Side-chain recognition between a minibinder and a GAF domain-containing protein

The target, from a GAF domain-containing protein of Actinomycetes: MTTHPALRAALLDEELRVALARLGERVVGIERVGSMIRLPMASPDGGRVFLQLDGTGFDAEPFGLSVTEEDGAAAALERWPSGLAHSVHPVLGRPFACIRGCAEYYVHPSHLQEQWDTVRNTLRLAELLDHALRKAGRP

The starting binder, a helical protein of 83 residues: DAEDFAERFFRIYAKPMSKGRDKLEELLDEEDVGRLSVRRIRRILKRARKLESDFEEARKKGTFNRDEFFEELQEIFDEIEKQ

The site takes in the target's N-terminal loop (M1 to H4), the helix that follows (A6, L7, A10, L11, E14 and R17), and the loop residues D59, R120, N121 and R124. The binder meets it with helices 1 and 3. All structures and binding effects described here come from prediction, and none has been measured. Each mutant is built on the best design so far, called the current lead, which at first is the starting binder. Replacements always refer to the binder.

Mutant 1. In P16L+L36G+F70H, the replaced residues are P16, which grazes target A10; L36, in helix 2 and without steady target contact; and F70, which rests against target T3 and L7. The mutant's predicted binding falls far below that of the current lead. No reliable bound arrangement emerges, so new contacts cannot be assigned. Glycine may destabilize helix 2 and histidine may suit the site poorly, but these effects cannot be separated.

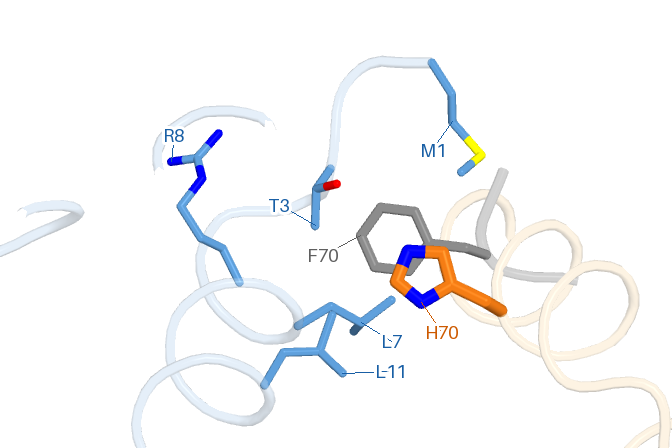
F70H near target M1, T3, L7, R8 and L11, with the old side chain in gray, the new one in orange and target residues in blue. In every panel, a dashed line is a polar contact in that particular model; only those that persist from model to model count as bonds in the text.

Mutant 2. E81D shortens an acidic side chain in helix 3 that lies against target H4 and hydrogen-bonds to it. Computationally, the mutant binds favorably compared with the current lead, and E81D is carried forward. D81 keeps the hydrogen bond. With one methylene fewer, aspartate may give up less freedom of motion in engaging the same histidine.

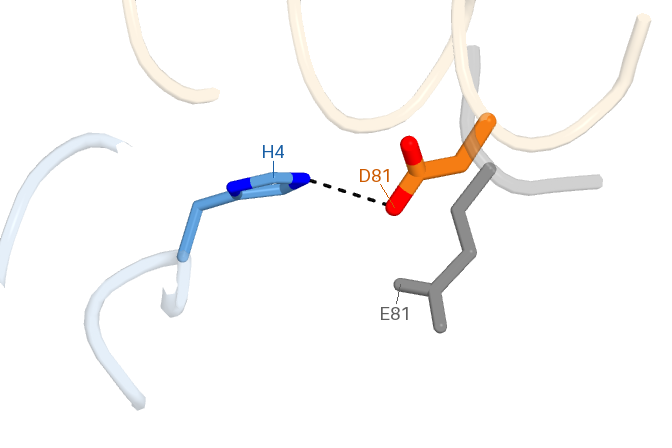
E81D beside target H4.

Mutant 3. R66K+E71R+F77L alters helix 3. R66 forms a salt bridge with target D59 and a hydrogen bond with N121, close to the positive R120 and R124. E71 has no steady partner, and F77 covers target H4, A6 and L7. As a result of these replacements, much predicted affinity is lost. K66 preserves the polar interactions and R71 finds no partner, while L77 reaches only H4. Reduced coverage of the target's nonpolar surface is a plausible cause, though F77L is not isolated.

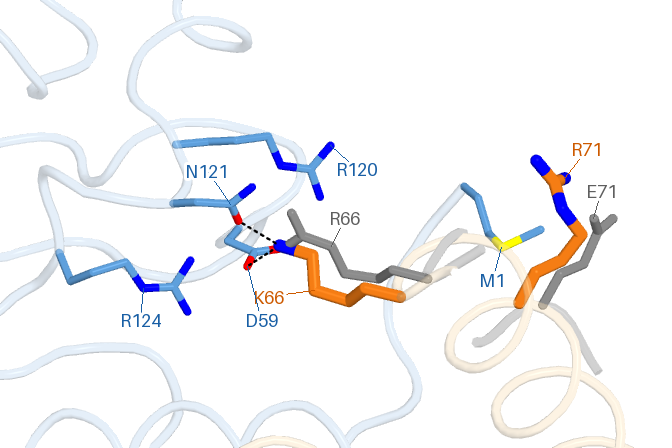
R66K and E71R with target M1, D59, R120, N121 and R124.

Mutant 4. Q74N shortens a helix 3 amide that touches target T3 and H4 and hydrogen-bonds to the backbone of T2 and H4. Predicted affinity after this replacement is improved, and the mutant becomes the current lead. N74 keeps the backbone bonds and now nestles against target M1, T3 and L7, while binder E71 also meets M1. The shorter amide probably lets the target's N-terminus settle closer to the helix.

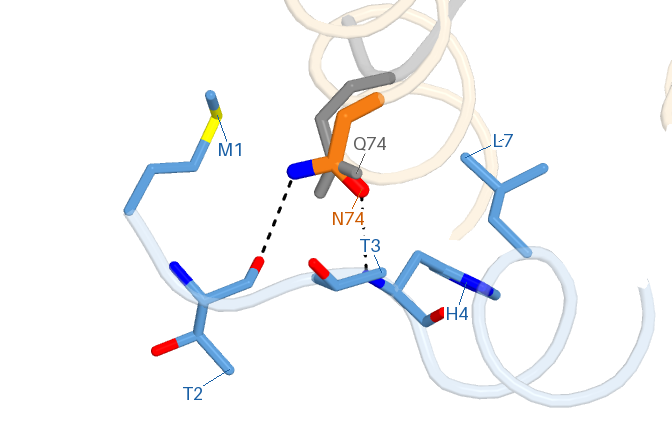
Q74N among target M1, T2, T3, H4 and L7.

Mutant 5. S53R+F70H+D78I replaces S53, which has no steady target contact; F70, which lies on target T3 and L7; and D78, which brushes target H4. With these changes built in, the target is expected to find the binder a looser partner. R53 remains unengaged, I78 leans on H4, and H70 hydrogen-bonds to T3 but leaves L7. Binder I12 and Y13 also lose contacts with the target helix. The new interactions may be poor compensation for this nonpolar packing, although no single replacement can be blamed.

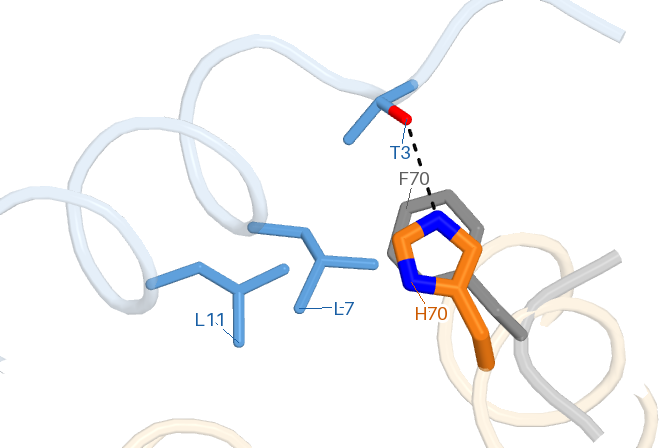
F70H with target T3, L7 and L11.

Mutant 6. R66K alone changes the residue that pairs with target D59 and hydrogen-bonds to N121, near R120 and R124. The mutant's modelled binding underperforms the current lead. K66 makes the same interactions as the arginine, so the contacts do not explain the decline.

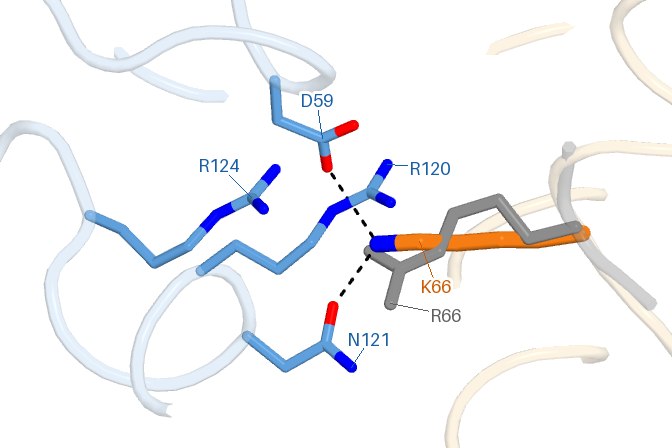
R66K with target D59, R120, N121 and R124.

Mutant 7. I12L substitutes an isomer for the helix 1 residue seated against target A10, L11 and E14. Computationally, the mutant binds very unfavorably compared with the current lead. L12 still reaches L11 and E14 but loses A10. Isoleucine branches at the beta carbon, next to the backbone, whereas leucine branches one carbon farther out. Since size and hydrophobicity hardly change, shape is the likely cause.

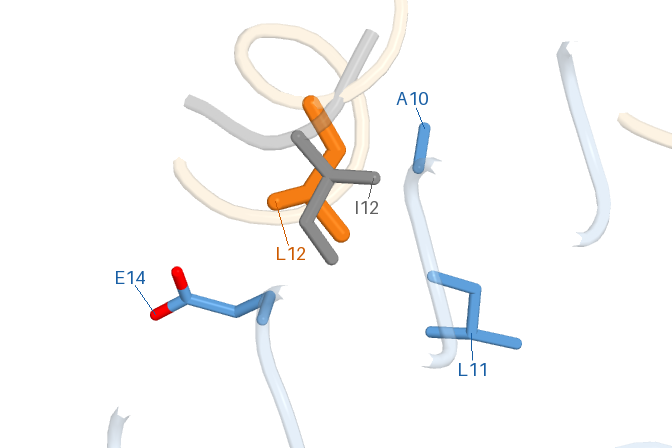
I12L against target A10, L11 and E14.

Mutant 8. F5L+I12V+A48I replaces F5, which lies against target N121 and R124; I12, which contacts target A10, L11 and E14; and A48, a helix 2 residue with no steady target contact. As a result, predicted affinity is gained, and all three replacements enter the current lead. V12 keeps the partners of isoleucine, consistent with a preference for beta branching. L5 only skims N121, I48 stays off the target, and binder R11 gains contact with target E14 as Y13 loses A10. Credit belongs to the combination, since no replacement is tested alone.

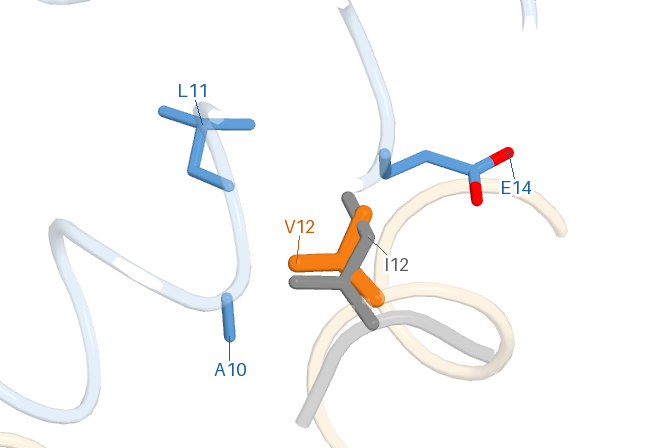
I12V against target A10, L11 and E14.

Mutant 9. L5H places an imidazole where the helix 1 leucine makes light contact with target N121. Predicted affinity after the change is reduced. H5 sits more fully against N121, but binder R66 loses its hydrogen bond to that residue and its contact with target R120. Histidine may disturb the neighboring polar network, so that a closer contact at one position comes at the expense of another.

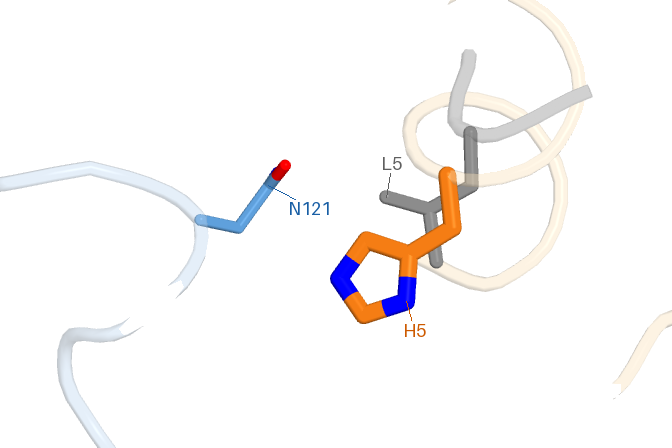
L5H beside target N121.

Mutant 10. P16L+F70H+D78I replaces P16, which grazes target L7 and A10; F70, which now covers target M1, T3 and L7; and D78, which lightly touches target H4. With this combination in place, the binder is predicted to be a looser partner for the target. L16 makes firmer contact with L7 and A10, and I78 only brushes M1 and H4. H70 hydrogen-bonds to T3 and retains L7 but loses M1. F70H is common to this mutant and mutants 1 and 5, which makes it a suspect without isolating its effect.

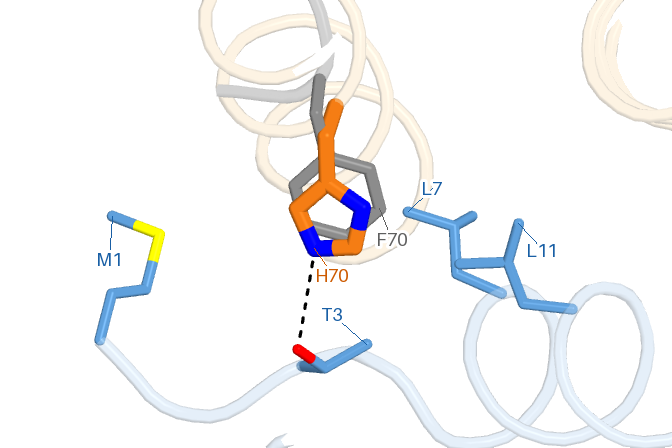
F70H with target M1, T3, L7 and L11.

Mutant 11. R66K is now made in a lead that carries F5L+I12V+A48I, where R66 pairs with target D59, hydrogen-bonds to N121 and lies along R120. The mutant's predicted binding parallels that of the current lead, which is retained. K66 keeps the salt bridge and hydrogen bond but no longer rests on R120, and binder L5 moves against N121. The contrast with mutant 6 suggests that the cost of lysine depends on the rest of the binder.

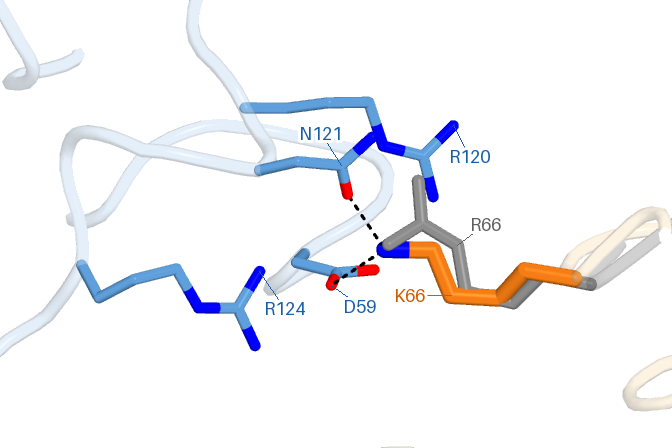
R66K near target D59, R120, N121 and R124.

Mutant 12. F70H alone replaces the phenyl ring that covers target M1, T3 and L7. Computationally, the mutant binds far less favorably than the current lead. H70 hydrogen-bonds to T3 and still touches T3 and L7, but M1 is lost, as is the contact between binder Y13 and target L7. The likely explanation is that burying a polar ring in this largely nonpolar patch costs more than the hydrogen bond returns. This agrees with the combinations containing F70H.

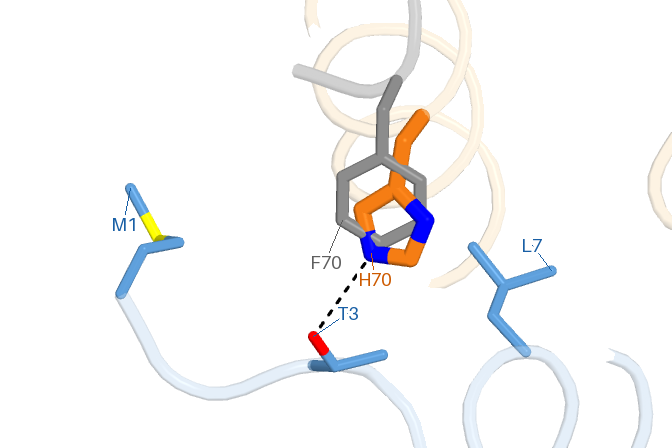
F70H against target M1, T3 and L7.

Mutant 13. R66Q removes the charge from the residue that pairs with target D59, hydrogen-bonds to N121 and sits near R120 and R124. As a result, predicted affinity is neither appreciably gained nor lost, and the current lead stands. Q66 keeps the contact with R120 and the bond to N121. The salt bridge disappears, but so does the crowding of like charges, and the two effects may roughly cancel.

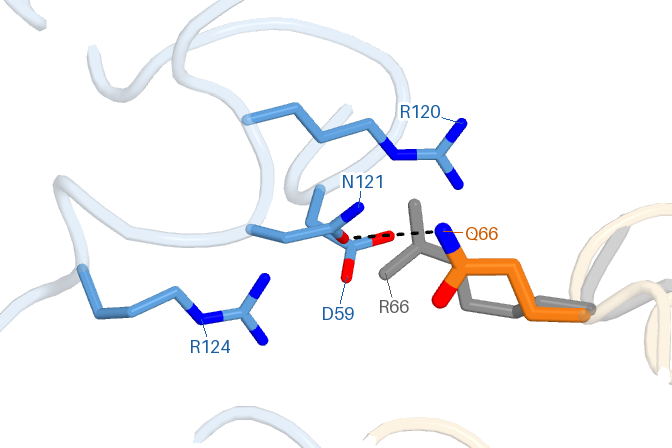
R66Q with target D59, R120, N121 and R124.

Mutant 14. Y13V+E71Q+D78I replaces Y13, which rests on target L7; E71, which meets target M1; and D78, which brushes target H4. Predicted affinity after these replacements is greatly reduced. V13 still touches L7, Q71 still touches M1, and I78 skims T2 and H4. Elsewhere, binder R11 parts from target E14 and binder R66 from target R120. Loss of the large aromatic ring may weaken the interface, but this mutant cannot single it out.

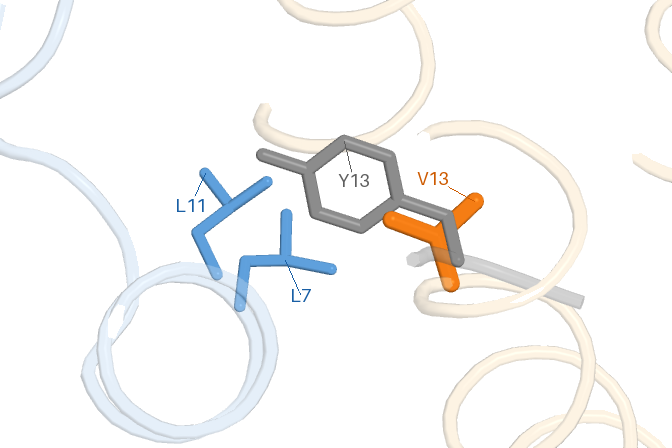
Y13V with target L7 and L11.

Mutant 15. P16A+R66K+F77Y replaces P16, which grazes target L7 and A10; R66, the partner of target D59 and N121; and F77, which covers target H4, A6 and L7. With these changes built in, the target is expected to find the binder a much looser partner. A16 only brushes L7, K66 keeps the salt bridge but loses the N121 bond, and Y77 loses L7, as does binder Y13. Because R66K alone is tolerated in this lead, suspicion falls on the other replacements or their combination. The added hydroxyl may keep the ring at 77 from seating on L7.

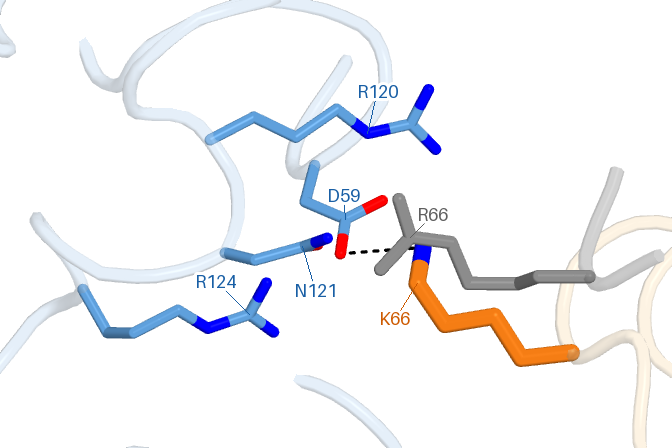
R66K among target D59, R120, N121 and R124.

Mutant 16. N74V puts a nonpolar side chain in place of the amide that contacts target M1, T3 and L7 and hydrogen-bonds to the backbone of T2 and H4. The mutant's predicted binding underperforms the current lead by a wide margin. The binder shifts on the target, V74 makes only glancing contacts, and binder L73 loses target L7. Unlike asparagine and glutamine, valine has no side-chain group that can bond to the backbone, so an anchor for the N-terminal loop is probably lost.

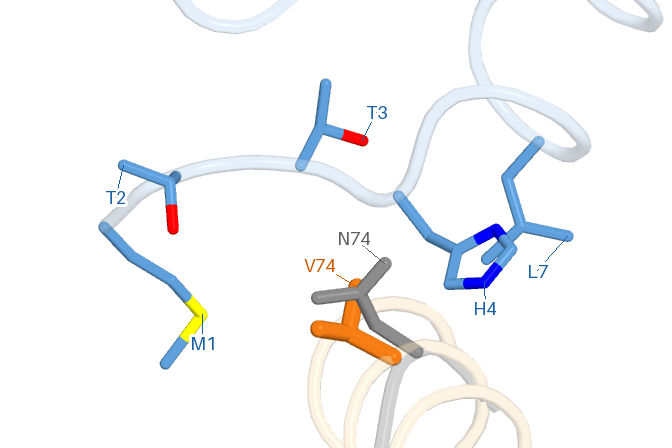
N74V among target M1, T2, T3, H4 and L7.

Mutant 17. D78E lengthens a helix 3 acid that makes only slight contact with target H4. Computationally, the mutant binds comparably to the current lead, and the replacement is not kept. E78 merely skims target T2 and H4. The position appears to lie at the rim of the interface, where an extra methylene matters little.

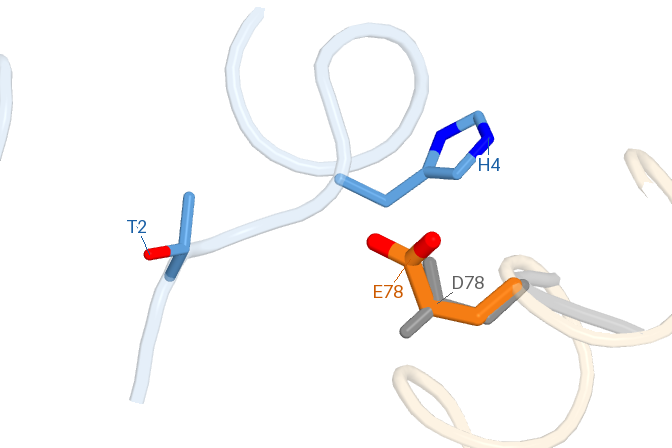
D78E near target T2 and H4.

Mutant 18. D67Q neutralizes the helix 3 residue that forms a salt bridge with target R120. As a result, predicted affinity is lost. Q67 only grazes R120, and the ion pair is gone. A negative charge probably suits this position because it complements the target arginine and may also offset the positive charge of the adjacent binder R66.

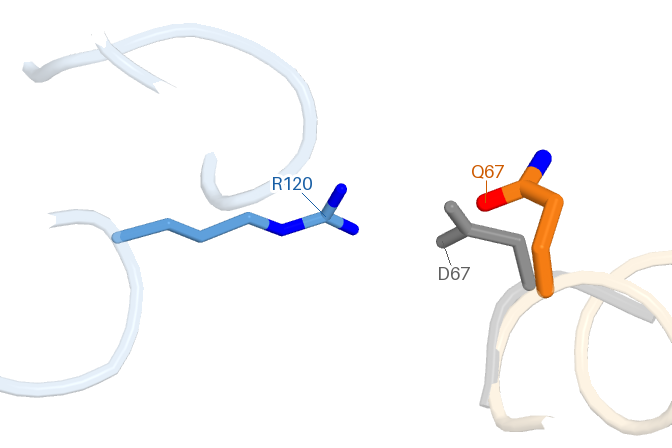
D67Q beside target R120.

Mutant 19. Y13V alone replaces the helix 1 aromatic residue that rests on target L7. Predicted affinity after the change is sharply reduced. V13 scarcely reaches L7, while binder F70 loses target M1 and binder R66 loses its contact with target R120. The tyrosine ring probably both covers L7 and supports the surrounding packing. Its removal could be enough to account for mutant 14.

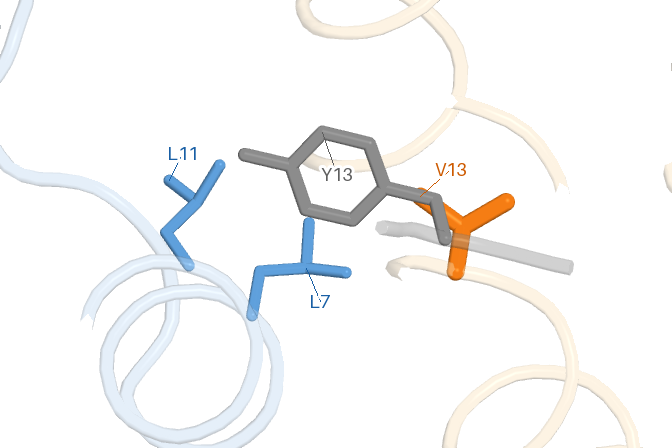
Y13V near target L7 and L11.

The best design overall is mutant 8, which carries F5L+I12V+A48I+Q74N+E81D. It has a confidently modelled interface and is predicted to bind far better than the starting binder.

Its sequence: DAEDLAERFFRVYAKPMSKGRDKLEELLDEEDVGRLSVRRIRRILKRIRKLESDFEEARKKGTFNRDEFFEELNEIFDEIDKQ

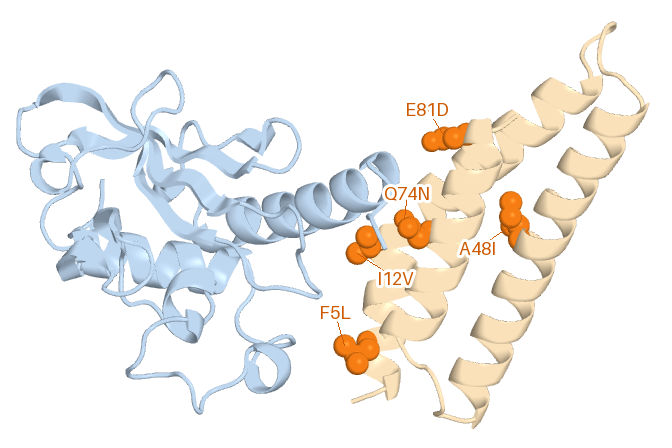
The final complex, with the target in pale blue, the binder in pale orange and the side chains that differ from the start as orange spheres.

The predictions favor a binder that surrounds target L7 and the neighboring N-terminal residues with large hydrophobic side chains, supplied here by Y13, F70, L73 and F77. Valine at 13 and histidine at 70 are each costly on their own. Leucine and tyrosine at 77 also appear in poorly scoring mutants, though only alongside other replacements. At binder position 12, facing target A10, L11 and E14, the preference appears to be for a beta-branched residue, valine or isoleucine, over leucine.

Among polar groups, the predictions favor an amide at binder position 74 to hold the backbone of target T2 and H4, with asparagine ahead of glutamine and valine to be avoided. They also favor aspartate over glutamate at 81, facing target H4, and an acid at 67 to pair with target R120. Binder position 66, between target D59 and the arginines, accepts arginine, lysine or glutamine in the final design, and position 78 accepts either acid. Histidine is disfavored at position 5. Across the site, the modelled preference is to preserve close nonpolar packing and the bonds to the target backbone, and to avoid trading either for a new contact.